The target was a Dabb family protein from Nocardia transvalensis.

Target sequence: MSTLRQVMLCTWKPGTTQEQIQLVGERLTPDAPVHPGDQKHRIRSRCPVSTPNRSGPRRHAPPPNYDFAIVQDFANQQSYLAYRDHPAHQAIAEECFLPILAQAATIQFQLE

Starting minibinder sequence: METIKFKLKLFKKDNPNEYTDGQVEAFDEPVKDWTLQELAEYYLEQLKEFDEEAIDFTVEAEEE

Co-folded model of the target and the binder:
């Protein structure tokens, strides 16, 4: 049995409030019955022990450090695509997520 | 905004001949001087901060 895990790493635009960040987490983990293909959602935010540092390794400036992650598990790629393309998810992204998002990376991989 | 997309092999520390397929898609301005392998290692380090399943991974980048 396998699971497709996606982790979206995020940083926020200057001036973003904690209330706005919390709203993203709340909107992405609804109490309602799951959509077709959903398996489970976990939202993780990290308050790092140290402030994120954009100065990187000594040799080169690295990509930014990320402070927030959305961890999602899907049964398969078809379930992920159904979720990604669902109008309800797209609406949440446009209303709450994209307006405050500065930088993002998505890492997707199979789990046993 | 520029994007980079590449594939990964994620190897488990306690089973070094075993790996799983993955991918990265980033909407950042990637570091021009970095190889895909260096970026893959950076993203694995970021992932480890948030996902306990990744703590024991090592990574190899693949070209598309």
């Amino acid at each position: 049995m396998s699971t497709l895990r996606q982790v979206m790493l995020c940083t926020w635009k200057p001036g973003t409030t904690q209330e706005q960040i919390q709203l993203v987490g709340e909107r992405l983990t609804p109490d309602a019955p799951v959509h077709p293909g959903d398996q489970k959602h976990r939202i993780r935010s990290r308050c790092p022990v140290s402030t994120p540092n954009r100065s990187g390794p000594r040799r080169h400036a690295p990509p930014p450090n990320y402070d927030f992650a959305i961890v999602q598990d899907f049964a398969n790629q078809q379930s992920y695509l159904a979720y990604r393309d669902h109008p309800a998810h797209q609406a949440i992204a446009e209303e709450c997520f994209l307006p405050i998002l500065a930088q993002a990376a998505t890492i997707q991989f199979q789990l046993e | 905004m520029e994007t980079i997309k590449f594939k990964l092999k994620l190897f488990k520390k306690d089973n070094p001949n075993e790996y799983t397929d993955g991918q990265v898609e980033a909407f950042d301005e990637p570091v021009k001087d970095w190889t895909l392998q260096e970026l893959a290692e950076y993203y694995l380090e970021q992932l480890k901060e948030f996902d306990e399943e990744a703590i024991d991974f090592t990574v190899e980048a693949e070209e598309e």

Every structure and effect described here came from computational prediction, and none was measured.

## Step 1: Both helices

Following Asp28→Asn/Asp33→Tyr/Tyr43→Val/Phe50→Tyr, the binder was predicted to bind far more weakly than the starting design. Its Tyr43 had rested against target Tyr66 and Ala105, and its Phe50 among target residues including Leu9, Phe68 and Ala69. The variant could not be placed reliably, so no single mutation could be blamed.

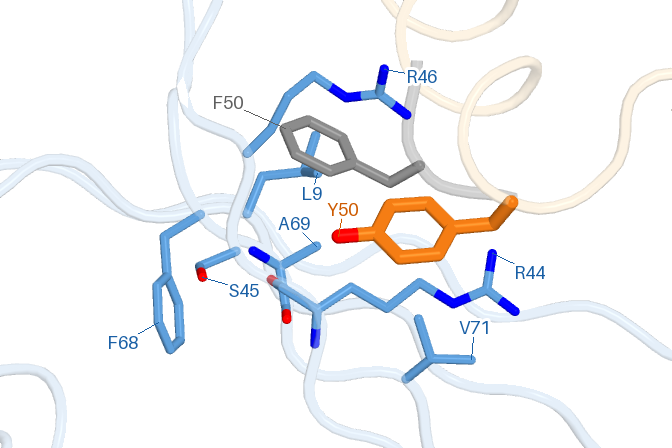
Phe50→Tyr, overlaid on the earlier pose near target Leu9, Phe68 and Ala69, with the old side chain gray, the new one orange and target residues blue. Throughout, dashed lines are the polar contacts of just the one model drawn; the text goes by what most predictions agree on, which may be fewer bonds.

## Step 2: Two glutamates

Predicted binding under Glu49→Arg/Glu52→Leu was preserved, and the starting design remained the running best. Binder position 49 exchanged its salt bridge to target Arg46 for a backbone hydrogen bond and contact with target Asn65, while Leu52 only grazed Arg46. The salt bridge therefore seemed replaceable.

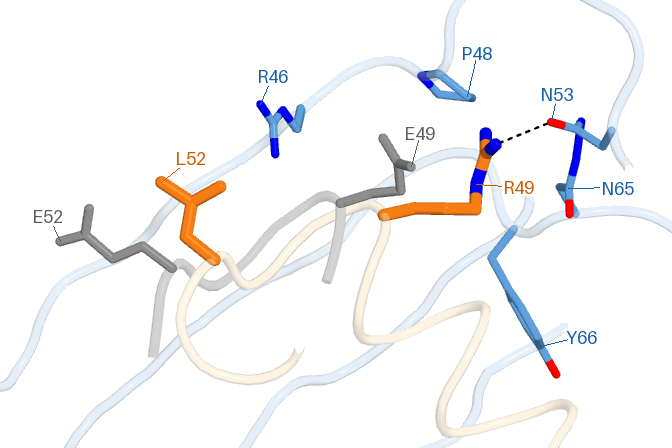
Glu49→Arg/Glu52→Leu beside target Arg46, Asn65 and Tyr66.

## Step 3: Rings on the second helix

Modelled binding, given Tyr42→Phe/Phe50→Trp, stayed level, and neither mutation was kept. Lacking a hydroxyl, binder Phe42 lost the hydrogen bonds to the backbone of target Pro63 and Pro64 but lay against both. Trp50 retained the phenylalanine's neighbours, suggesting room for a larger ring.

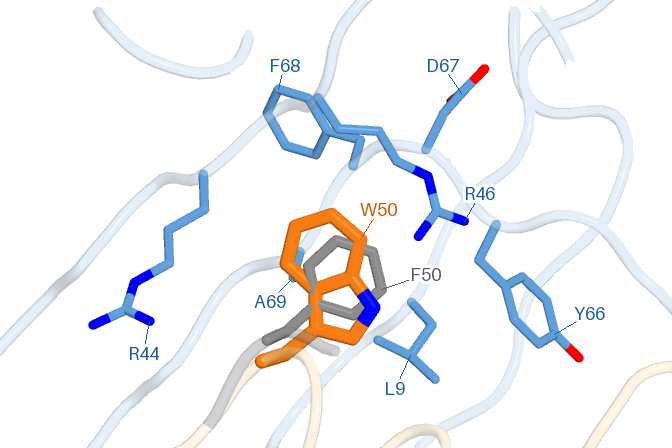
Phe50→Trp among target Leu9, Arg44, Arg46 and Phe68.

## Step 4: Second strand and loops

Following Asn17→Glu/Gln23→Ile/Phe27→Pro/Trp34→Tyr, the binder was predicted to bind more strongly, and all four mutations entered the running best. Tyr34 held target Pro62 and Pro63, as tryptophan had, and met Arg59 in place of Pro57. Binder Pro30 also settled against Pro62 and Pro63.

Pro27, having no amide hydrogen, gave up backbone pairing with target Ala104 and touched Pro64 instead. Ile23 kept the pairing with target Gln108, and Glu17 made no lasting contact. A better fit to the target's proline-rich loop may explain the gain, although no mutation was tested alone.

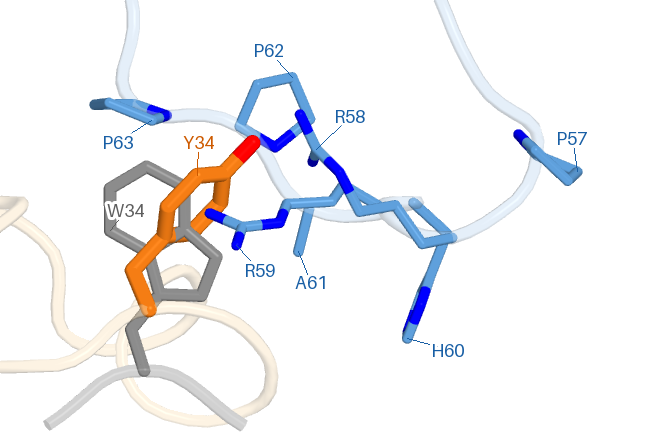
Trp34→Tyr against the target loop from Pro57 to Pro63.

## Step 5: First and second strands

Computed binding under Leu8→Ile/Asp21→Tyr was preserved, leaving the running best unchanged. Binder Ile8 merely brushed target Ile107. Position 21 still paired with target Gln110 through the backbone, an interaction that many side chains can support.

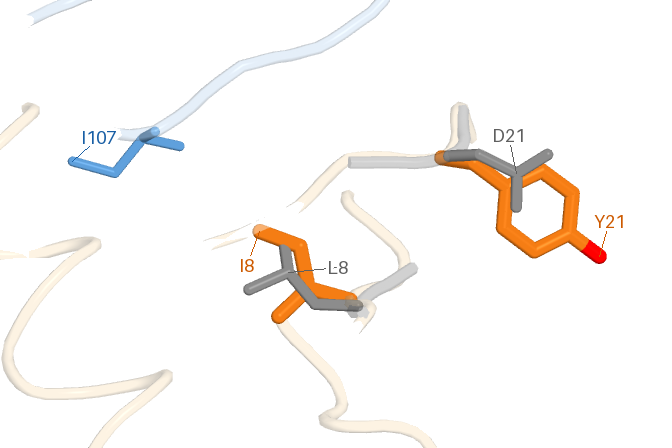
Leu8→Ile/Asp21→Tyr with target Ile107.

## Step 6: A glycine and a glutamine

Given Gly22→Ala/Gln46→His, predicted binding stayed level, and the pair was set aside. Binder Ala22 leaned on target Phe109, while His46 touched target Leu9 and Tyr66 without the glutamine's hydrogen bonds. Binder Asp21 lost its backbone pairing, but Glu49 gained salt bridges to target Arg46 and Arg54, so gains and losses may have cancelled.

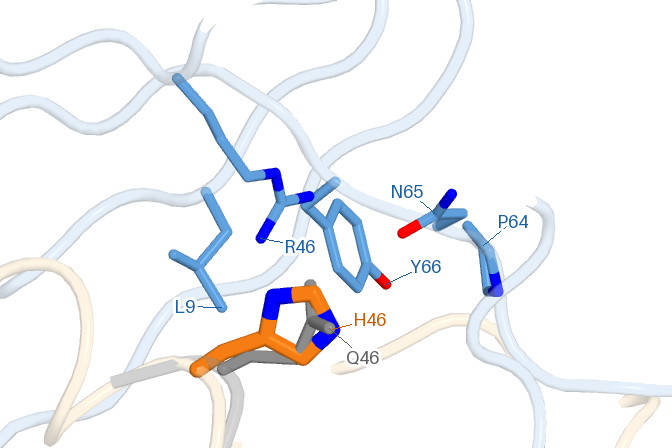
Gln46→His near target Leu9, Asn65 and Tyr66.

## Step 7: Toward the C-terminus

Following Ile55→Lys/Glu64→Gln, the binder was predicted to bind more strongly, and this variant became the running best. Neither loop position touched the target steadily, before or after. Binder Asp51 gained a salt bridge to target Arg42, possibly an indirect effect, but the contacts offered no direct explanation.

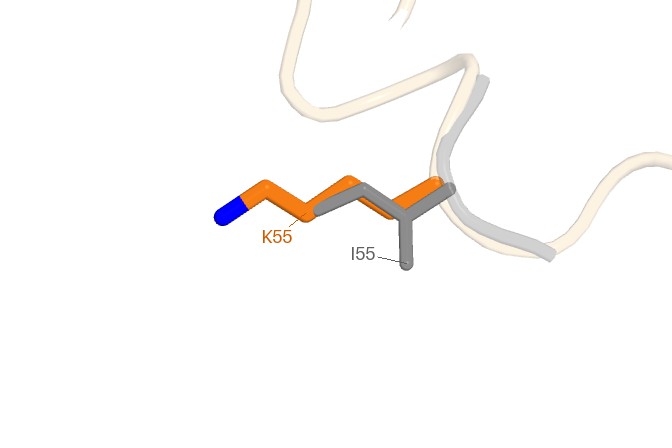
Ile55→Lys, with no target residue close enough to be drawn.

## Step 8: A leucine and an aspartate

Modelled binding under Leu39→Arg/Asp56→Asn was impaired. Binder Leu39 had lain against target Pro63, whereas arginine found no steady partner, and binder Pro30 and Tyr34 both lost target Pro62. Position 56 stayed out of contact, so replacing a nonpolar contact with a charge seemed the likelier cause.

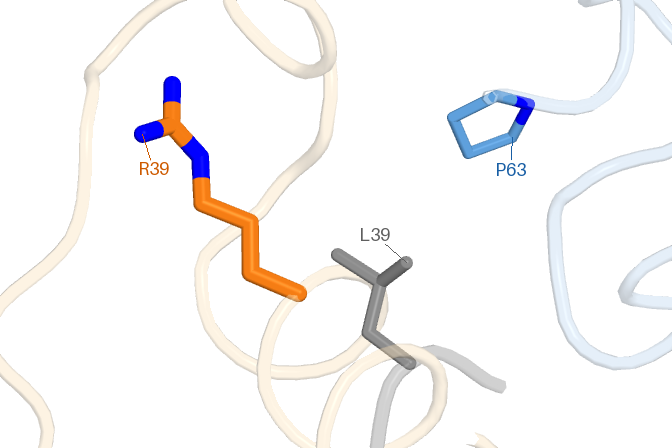
Leu39→Arg beside target Pro63.

## Step 9: Strand, loop and helix

Predicted binding, given Glu25→Gln/Pro27→Val/Tyr34→Ile/Phe50→Trp, dropped sharply. Binder Gln25 kept its backbone pairing, and Val27 restored that with target Ala104. However, Ile34 lost the tyrosine's hold on target Arg59, Pro62 and Pro63, and binder Pro30 also came away. Since Trp50 had been tolerated in step 3, suspicion fell on the lost loop contacts.

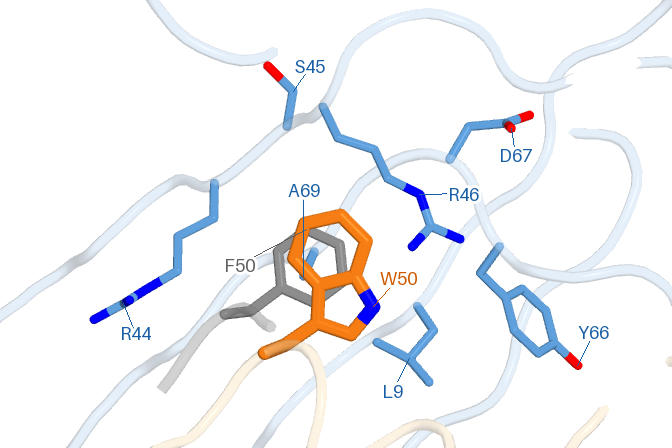
Phe50→Trp near target Leu9, Arg44, Ser45 and Arg46.

## Step 10: Middle of the second strand

Following Gly22→Gln/Val24→Tyr, the binder was predicted to bind far more weakly. Tyr24 still touched target Ile107, and Gln22 bonded to the backbone of target Gln108, but binder Thr20, Asp21 and Ile23 lost their hydrogen bonds to that strand. The bulkier side chains probably pried the paired strands apart.

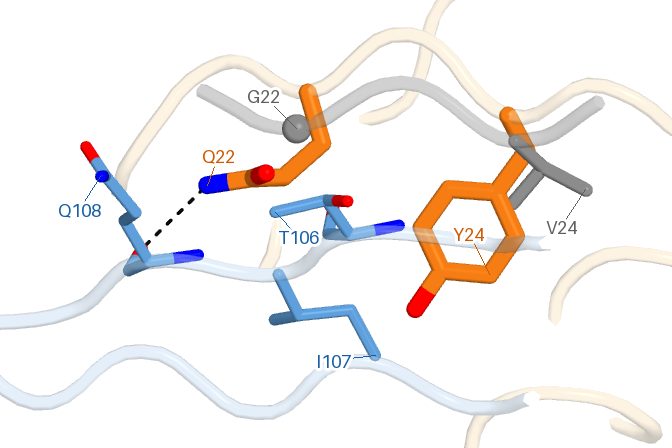
Gly22→Gln/Val24→Tyr along target Thr106, Ile107 and Gln108, with the old binder overlaid on the new pose.

## Step 11: Across the interface

Computed binding under Ile23→His/Asp33→Gly/Gln46→Leu/Asp51→Tyr was severely impaired. Binder His23 maintained strand pairing, but Tyr51 could not form the salt bridges to target Arg5 and Arg42. Leu46 forfeited hydrogen bonds to target Arg46 and Tyr66, and Gly33 released target His60 and Ala61. Any of these losses could have contributed.

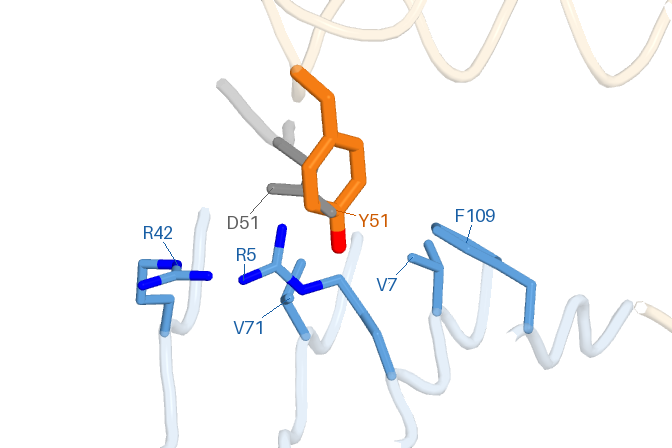
Asp51→Tyr near target Arg5, Arg42 and Phe109.

## Step 12: Glutamates and tyrosines

Given Glu25→Asp/Glu29→Ile/Tyr34→Leu/Tyr42→Ile, predicted binding dropped steeply. Binder Leu34 touched target His60 instead of Arg59, Pro62 and Pro63, and Ile42 lacked the hydrogen bond to target Pro64. Binder Ile29 reached Pro63, but its neighbour Pro30 lost contact. Aliphatic groups apparently did not reproduce the tyrosines' fit.

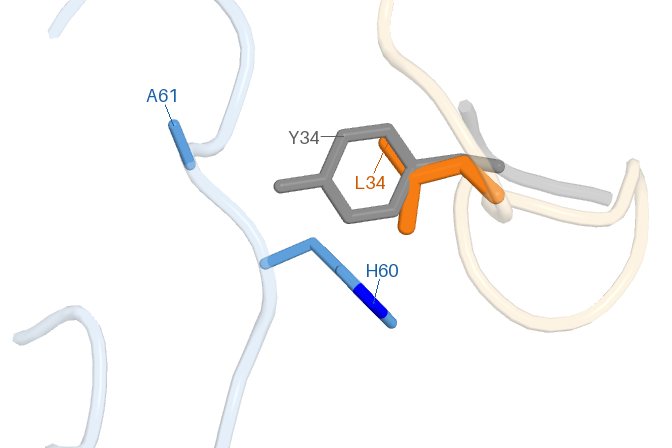
Tyr34→Leu near target His60 and Ala61, with the old binder overlaid on the new pose.

## Step 13: Around the first helix

Following Glu25→Trp/Pro30→Val/Tyr34→Lys/Glu38→Ile, the binder was expected to bind more weakly. Lys34 retained only target Pro63, Val30 shifted toward target Pro64, and Ile38 lost the salt bridge to target Arg58. New packing of Trp25 against target Thr106 and Gln108 seemingly could not compensate.

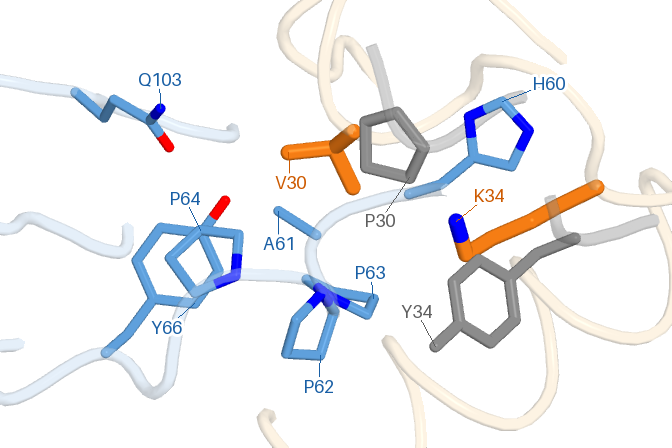
Pro30→Val/Tyr34→Lys beside target Pro62, Pro63 and Pro64.

## Step 14: The first strand

Modelled binding under Thr3→Met/Leu8→Ile was preserved, and neither mutation was carried forward. Both positions had lacked steady contacts and now only skimmed target Ala104 and Ile107, respectively. Binder Asp51 lost its bridge to target Arg42 without evident cost, casting doubt on that bridge as the explanation for step 7.

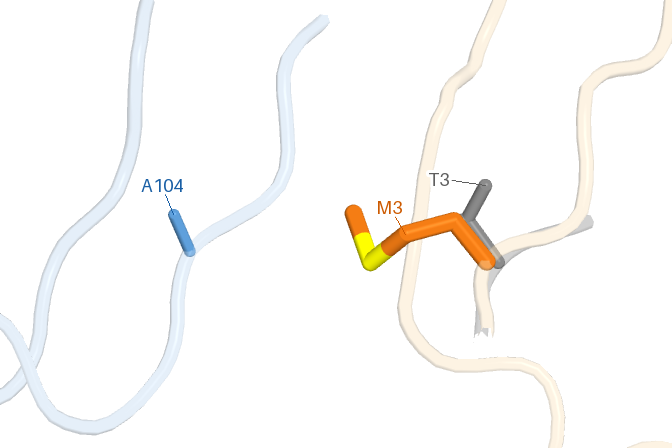
Thr3→Met near target Ala104.

## Step 15: From second strand to loop

Predicted binding, given Gly22→Lys/Ala26→Leu/Asp33→Ala/Tyr34→Phe, dropped greatly. The binder shifted, with Lys22 meeting target Ile107 and the hydrogen bonds of binder Thr20, Asp21 and Ile23 disappearing, as in step 10. Ala33 lost the bond to target Ala61, though Phe34 still covered target Pro62 and Pro63. Crowding at position 22 was again a plausible cause.

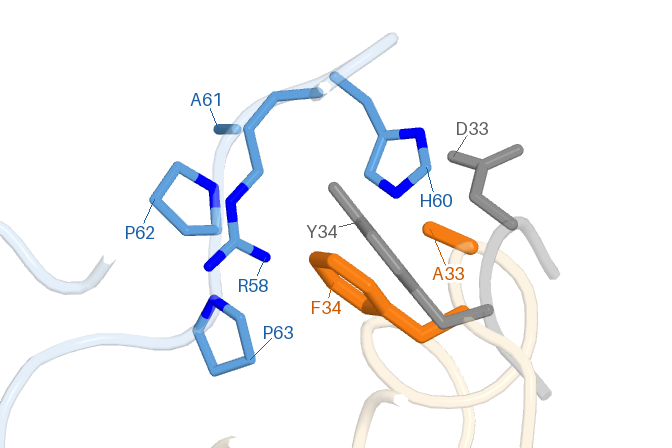
Asp33→Ala/Tyr34→Phe near target Arg58, His60, Pro62 and Pro63, with the old binder overlaid on the new pose.

## Step 16: Along the second helix

Following Glu38→Tyr/Phe50→Met, the binder was predicted to bind more weakly. Tyr38 gave up the salt bridge to target Arg58, and Met50 stayed in the phenylalanine's site but no longer reached target Leu9 or Arg44. The effects of losing the charge and the ring could not be separated.

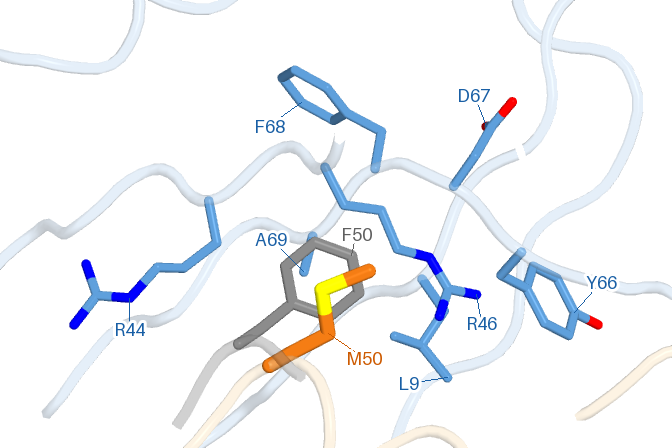
Phe50→Met among target Leu9, Arg44, Arg46 and Phe68.

## The resulting design

The overall best was the design from step 7, carrying Asn17→Glu/Gln23→Ile/Phe27→Pro/Trp34→Tyr/Ile55→Lys/Glu64→Gln. Its interface was modelled with confidence, and its predicted binding was far better than that of the start.

Final sequence: METIKFKLKLFKKDNPEEYTDGIVEAPDEPVKDYTLQELAEYYLEQLKEFDEEAKDFTVEAEEQ

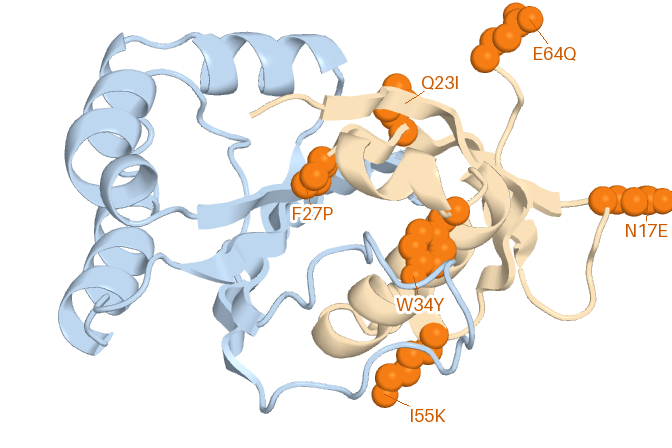
The whole final complex, with the target pale blue, the binder pale orange and side chains that differ from the start as orange spheres.

The predictions favored a binder strand, residues 20 to 25, hydrogen-bonded to the backbone of target Thr106, Gln108 and Gln110, with glycine or alanine at position 22. Nonpolar binder residues Leu10, Val24, Leu47 and Phe57 covered target Ile107 and Phe109, although their individual contributions went untested.

Against the target loop from Arg58 to Pro64, the favored binder offered Pro30, Tyr34, a nonpolar Leu39, a ring at 42 and an acidic Glu38. Farther along, it set Tyr43 against target Tyr66, phenylalanine or possibly tryptophan at 50 beside target Leu9, and Asp51 opposite target Arg5.

Because mutations always came in groups, these preferences remained inferences. The predictions disfavored designs with long side chains at binder position 22, nonaromatic residues at 34, arginine at 39, no ring at 42, 43 or 50, or no negative charge at 38 or 51.